Designing a minibinder for a TetR-type protein

The target, an HTH tetR-type domain-containing protein from Actinomycetes: MEIAEEAVRLFAAKGVAAVTAEDIASAAGVSTRTLWRYFRSKEECVRPLLTTGLELLTEHLRDCRGDHEPLAEAILSIRFDDETSPRVRALRDLLRLGRDEPGLRAVWLEAHYDAEAAFAAVIAERTGRPSGDLAVRVEAGVLNTAMRIAVEDWALRPDRPSGPSFAETVTRALRMIDVVERR

The starting binder: MSRAARAREKMRRNPLGPYLFIIMALLSAKGDPESRRLIRRLSEAYDEFNRELLRLMREDDEEDRRRR

Predicted starting complex, target first:
């Protein structure tokens, strides 16, 4: 069982205040001493859920030009199955907990701060501009904020079969980015 | 550099897990072989990182036991 998923499960079941580092370490099958080597706080134990292959993605984005393609149609055809994926359920629970838990919210927001700088570096390289350029940083911020809001919007909705799908939410966020970039 | 320091640096440098499903949806929409390959690589990278993290932590525990 992944440590971040166990931490979110415990937080959702007992509340953040009632969960100890010892509880998380035990669930993950590691010592509390080792847990503290890797994480600065019990809330930080969720950080692995927010980790992926950014380097692989940024390489793809460097090669990717805005070609003609039916993004909206293809995205709407993709099934998002959050009920069979522990990872997706954990992400949704994390975001819901973060509305009232400043420590979890801080982990979530700090990941986006880190991601923004990475997107700025990619944009700068693609366009031959300095990564510190204000326009480059603003472009990165728009991308990062649109994606963050889309994930939050999806996660904070009531559990209803009739609401907009995750794919529909993503499509709307991406179209807003495209409108800004077309100028 | 300790195992823990390396793991923390990797988490700091790769902060896009929340977007994984959005990225997979976009790449699926393109449908070309390169996009499908990237989806697979991203999913594998996530799973591998989480397995590796626990392995490193358990190795630290084993070293601590041997030193006692």
């Amino acid at each position: 069982m992944e440590i971040a998923e166990e931490a979110v499960r415990l937080f959702a079941a007992k509340g953040v205040a009632a969960v100890t580092a010892e509880d998380i370490a035990s669930a993950a099958g590691v010592s509390t001493r080792t847990l503290w080597r890797y994480f600065r706080s019990k809330e930080e134990c969720v950080r692995p859920l927010l980790t992926t292959g950014l380097e692989l993605l940024t390489e793809h984005l460097r090669d990717c030009r805005g070609d003609h393609e039916p993004l909206a149609e293809a995205i709407l055809s993709i099934r998002f199955d959050d009920e069979t994926s522990p990872r997706v359920r954990a992400l949704r629970d994390l975001l819901r907990l973060g509305r009232d838990e400043p420590g979890l919210r801080a982990v979530w927001l700090e990941a986006h701060y880190d991601a923004e700088a990475a997107f700025a570096a990619v944009i700068a390289e693609r366009t031959g501009r300095p990564s510190g350029d204000l326009a480059v940083r603003v472009e990165a911020g728009v991308l990062n904020t649109a994606m963050r809001i889309a994930v939050e919007d999806w996660a904070l909705r009531p559990d209803r079969p009739s609401g907009p799908s995750f794919a529909e939410t993503v499509t709307r966020a991406l179209r807003m980015i495209d409108v800004v970039e077309r100028r | 550099m300790s195992r823990a320091a390396r793991a923390r640096e990797k988490m700091r440098r790769n902060p896009l897990g929340p977007y994984l499903f959005i990225i997979m949806a976009l790449l699926s929409a393109k449908g070309d072989p390169e996009s499908r390959r990237l989806i697979r690589r991203l999913s594998e990278a996530y799973d591998e990182f989480n397995r590796e993290l626990l392995r490193l932590m358990r190795e630290d525990d084993e070293e601590d036991r041997r030193r006692r």

The binder's first helix lies against target Y38 and P48. A loop and the second helix reach a largely hydrophobic region around target L54, W108 and M147, and the third helix runs from target H60 past E2 to R33. All structures, gains and losses here are computational estimates. Each candidate is compared with the parent, the best design so far, and edits always name binder residues.

Problem: How do K10S, R41M and D60E fare together?

Solution: Computed binding goes down. E60 keeps the hydrogen bond to target Y38 and adds a salt bridge to target R37, while the other positions keep their partners. Lost contacts elsewhere, including binder F49 with target P48, may outweigh the new bridge.

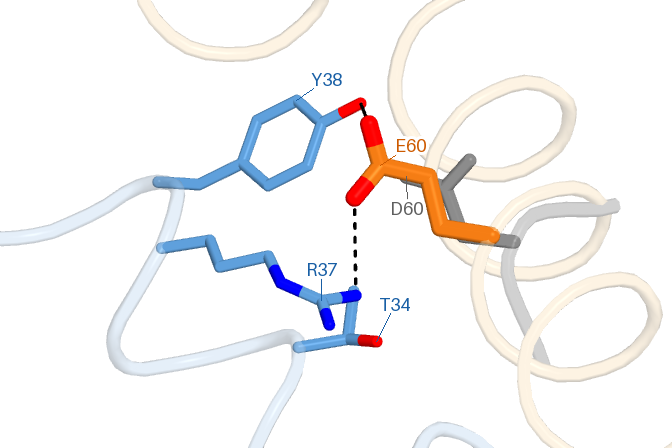
D60E near target T34, R37 and Y38, with the old side chain gray, the new one orange and target residues blue. Each close-up shows one of several predicted models, with close polar atoms joined by dashes; only those that persist from model to model count as bonds in the text.

Problem: What follows from M11I, L38V and L56Y?

Solution: A predicted loss. Flexible M11 reaches target F39, R47, P48 and T51, whereas the shorter, branched isoleucine retains only R47. The other edits preserve their contacts, making position 11 the likeliest cause.

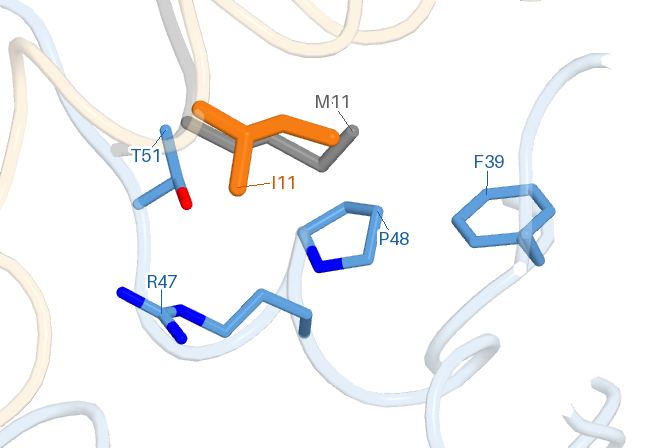
M11I near target F39, R47, P48 and T51.

Problem: What do R3I and D64Y do?

Solution: The candidate ranks lower. Position 3 only brushes target Y38 either way. Tyrosine 64 rests against target R33 but lacks the charge for aspartate's salt bridges to target R33 and R37, a possible cost.

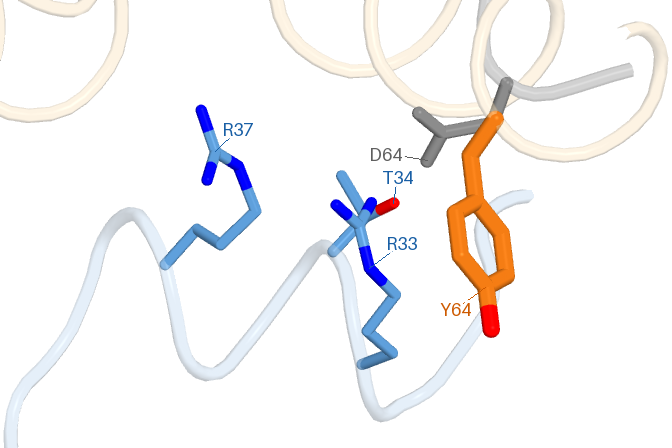
D64Y near target R33, T34 and R37.

Problem: Where do M11A, D47E and D60L lead?

Solution: To a large predicted loss. No reliable placement emerges, so the new contacts are unknown. Alanine cannot match methionine's reach, and leucine cannot reproduce D60's hydrogen bond to target Y38, but neither explanation is isolated.

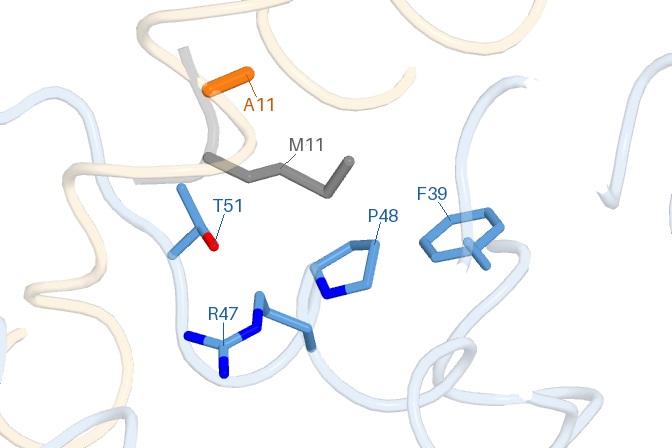
M11A with target F39, R47, P48 and T51.

Problem: How does the binder respond to R13Y and F49A?

Solution: Computed binding goes down. Tyrosine 13 gives up a salt bridge to target E55, and alanine 49 loses the ring that covers target P48 and T51. Either could contribute.

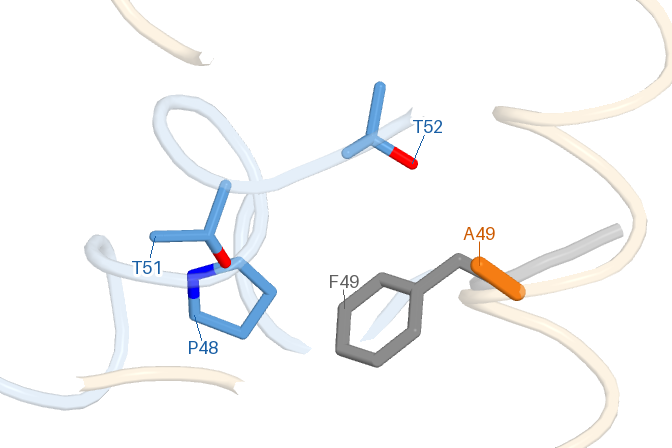
F49A near target P48, T51 and T52.

Problem: What happens with A4W and N50Q?

Solution: The pair ranks lower. Tryptophan meets the same target R37 and Y38 as alanine, and glutamine adds a hydrogen bond to target P48's backbone. However, binder R8 loses its hydrogen bond to target R37, perhaps disturbed by the bulky ring nearby.

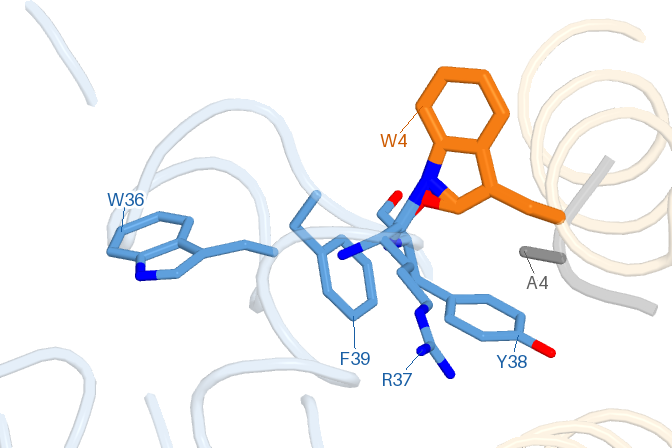
A4W near target W36, R37, Y38 and F39.

Problem: What is the effect of N14S and I22A?

Solution: Computed binding holds about level, and the parent stays. Serine retains the backbone hydrogen bond with target T52. Alanine 22 loses target M147, V151 and V170, so the contacts do not readily explain this tolerance.

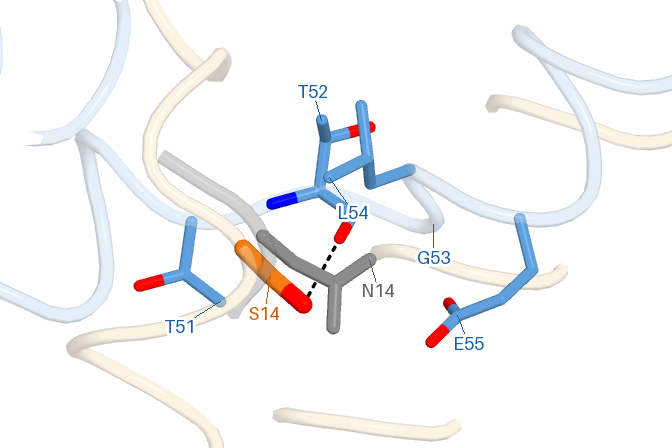
N14S beside target T51 through E55.

Problem: How do N14R, L42F and N50M compare?

Solution: They bring a predicted loss. Arginine forms a salt bridge to target E55, while binder R13 loses its own. Phenylalanine trades target G53 for L57, and methionine adds target P48. These exchanges leave the cause unclear.

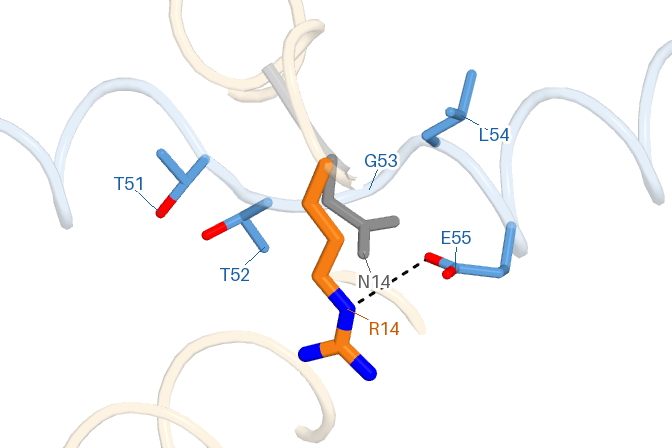
N14R beside target T51 through E55.

Problem: What comes of P15S, Y19G and F21L?

Solution: Computed binding goes up, and this becomes the parent. Serine replaces proline's nonpolar contacts with hydrogen bonds to target R47 and the backbone of target A111. Glycine drops tyrosine's bonds to target H112 and N144, and leucine only grazes target L91 and F166. New polar bonds or reduced crowding might explain the gain.

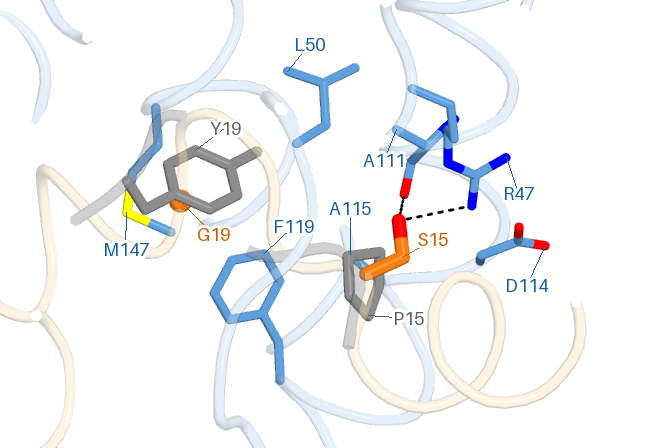
P15S and Y19G near target R47, A111, F119 and M147.

Problem: How do R3Y, R41Y and N50R fare?

Solution: The candidate ranks far lower. Arginine 50 gains a salt bridge to target E2, and the tyrosines keep their predecessors' partners. Binder Y46 shifts from target E2 and L49 toward P48 and T51, which may matter but hardly explains so large a drop.

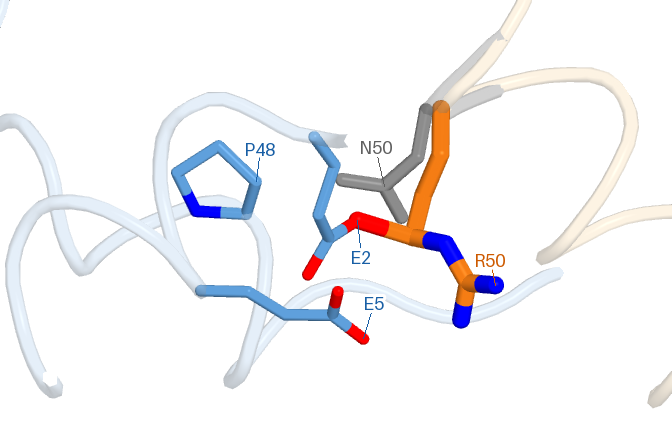
N50R near target E2, E5 and P48.

Problem: What do G17T and Y46L change?

Solution: Computed binding goes down. Threonine gains contact with target H112. Leucine keeps target R87 but loses target L49 and the hydrogen bond to target E2, suggesting that tyrosine's ring and hydroxyl are useful here.

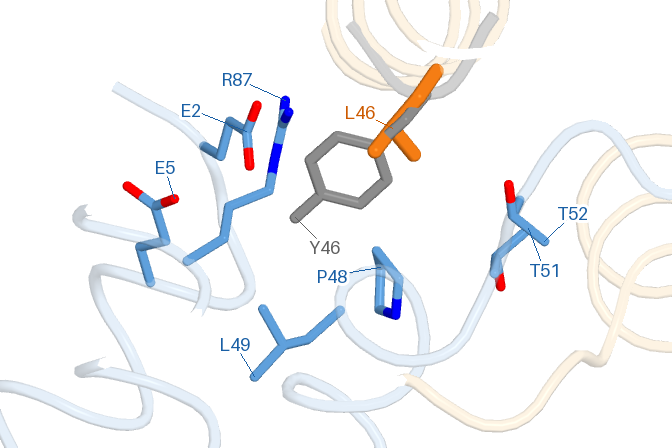
Y46L near target E2, L49 and R87.

Problem: What results from R3F, L21S and L54Y?

Solution: A predicted loss. Position 3 remains peripheral, and polar serine 21 finds no lasting partner. Tyrosine 54 leaves target I3 and merely skims target A28, G29 and V30. Poorer hydrophobic contact is a plausible reason.

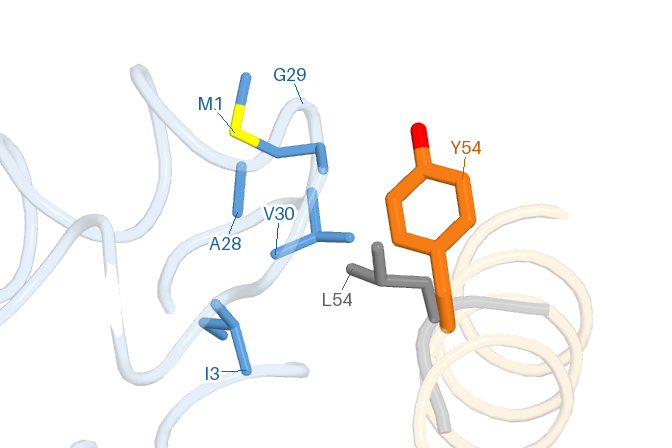
L54Y near target I3, A28, G29 and V30.

Problem: What happens with P18A and S28E?

Solution: The candidate ranks higher and becomes the parent. Alanine keeps target W108, H112 and V151, adds target M147 and makes a backbone hydrogen bond to target H112. Unlike proline, it has an amide hydrogen to donate. Binder E28 has no lasting contact, so position 18 is the likelier contributor, though untested alone.

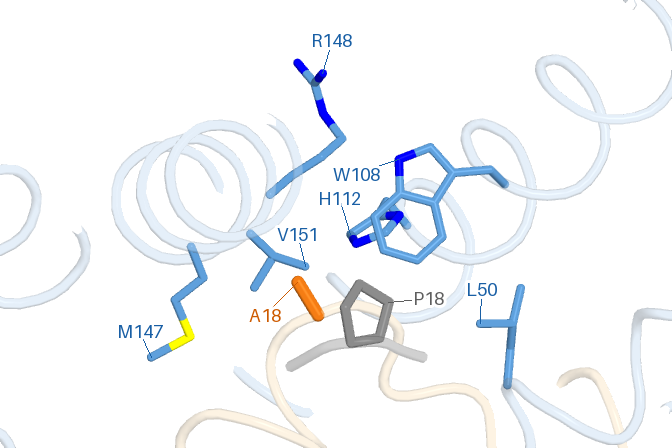
P18A near target W108, H112, M147 and V151.

Problem: Where do S15N, L21F and L26H lead?

Solution: To a predicted gain, and all are carried forward. Asparagine loses the bond to target R47 but keeps the one to target A111 and nestles against it. Phenylalanine retains target V88 and L91, trading V151 for R87, while histidine moves from target L71 and I75 to A74. The credit cannot be divided.

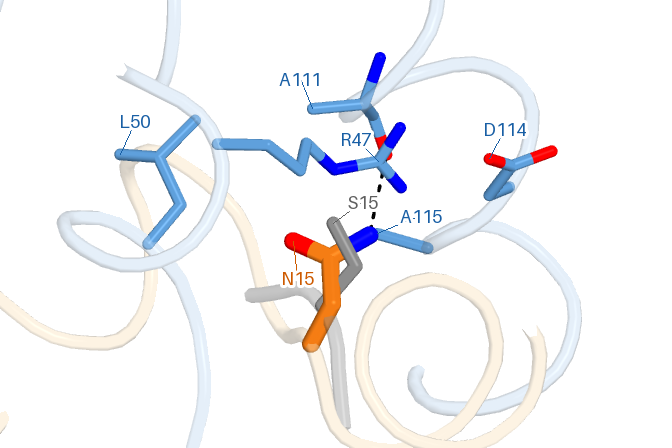
S15N near target R47, A111 and D114.

Problem: What do A18P, F21L and L54R do?

Solution: Computed binding goes down sharply. Positions 18 and 21 both lose steady contact, and arginine 54 exchanges target M1 and I3 for a salt bridge to target E2. An earlier parent tolerated P18 with L21, so the damage probably depends on R54 or the other changes around them.

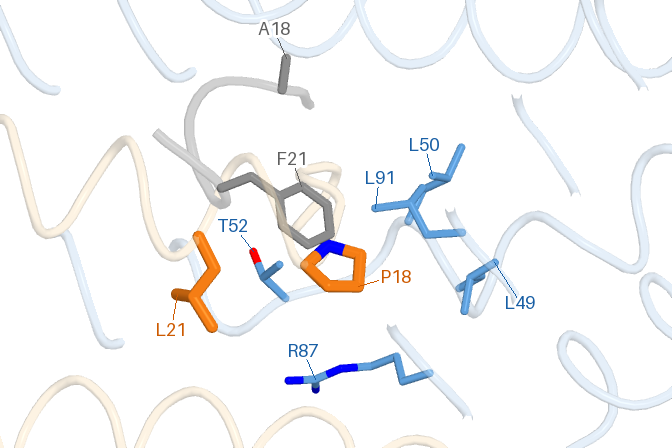
A18P and F21L with target L49, L50, T52, R87 and L91, the old binder overlaid on the new pose.

Problem: How do A45P, Y46D and L53Y turn out?

Solution: As a large predicted loss. Aspartate 46 loses tyrosine's contacts with target E2, E5 and R87, and the two glutamates may repel it. Proline may also distort the third helix. Tyrosine 53 gains a hydrogen bond to target Y38's backbone but leaves target I3.

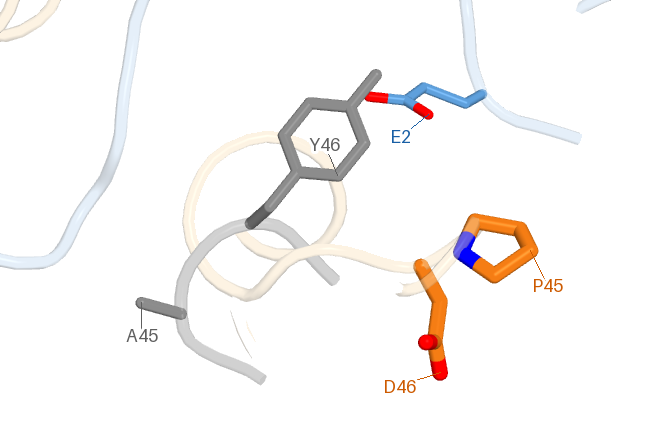
Y46D and A45P with target E2, the old binder overlaid on the new pose.

Problem: What follows from R8Y, N14E and D64S?

Solution: Computed binding is about unchanged, and the parent stays. Glutamate 14 keeps the backbone bond with target T52. Position 8 loses its hold on target R37 and Y38, and position 64 its salt bridges. Those bridges therefore seem dispensable here, weakening the explanation offered for D64Y.

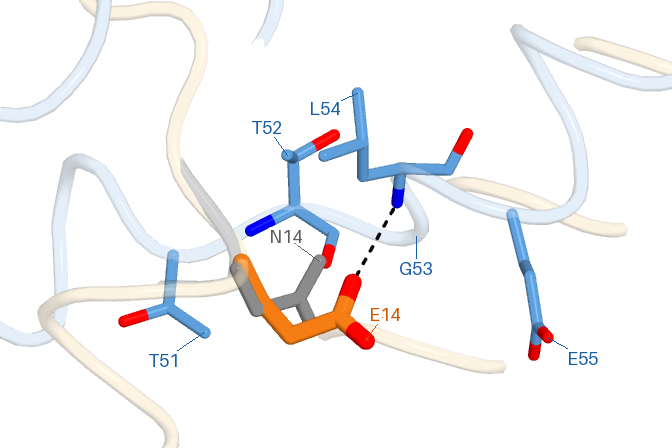
N14E beside target T51 through E55.

The best design carries P15N, P18A, Y19G, L26H and S28E, with F21 restored. It ranks far higher than the start, and its interface is predicted with confidence.

Its sequence: MSRAARAREKMRRNNLGAGLFIIMAHLEAKGDPESRRLIRRLSEAYDEFNRELLRLMREDDEEDRRRR

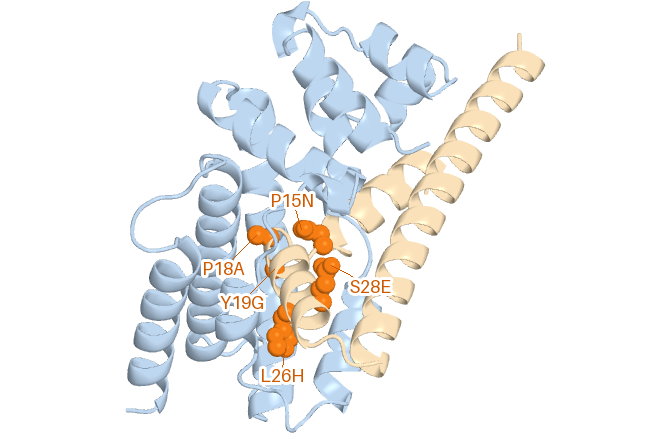
The final complex, with the target pale blue, the binder pale orange and side chains that differ from the start as orange spheres.

The predictions favor a small residue at binder position 18 against target W108, H112 and M147, accompanied by glycine at 19. They favor a small polar side chain at 15 that bonds to target A111's backbone, and a hydrophobic one at 21 beside target V88 and L91. Binder M11 and F49 cover target P48 and T51, Y46 meets target E2, E5 and R87, L54 covers target I3, and D60 bonds to target Y38. Position 14 appears more forgiving, accepting serine or glutamate with its backbone bond intact.

The predictions discourage shrinking 11, 46 or 49, enlarging 50 or 54, and placing proline within the third helix, although each was tried only alongside other edits. An added salt bridge is no guarantee of a predicted gain, since every candidate whose edited residue forms a new one ranks lower.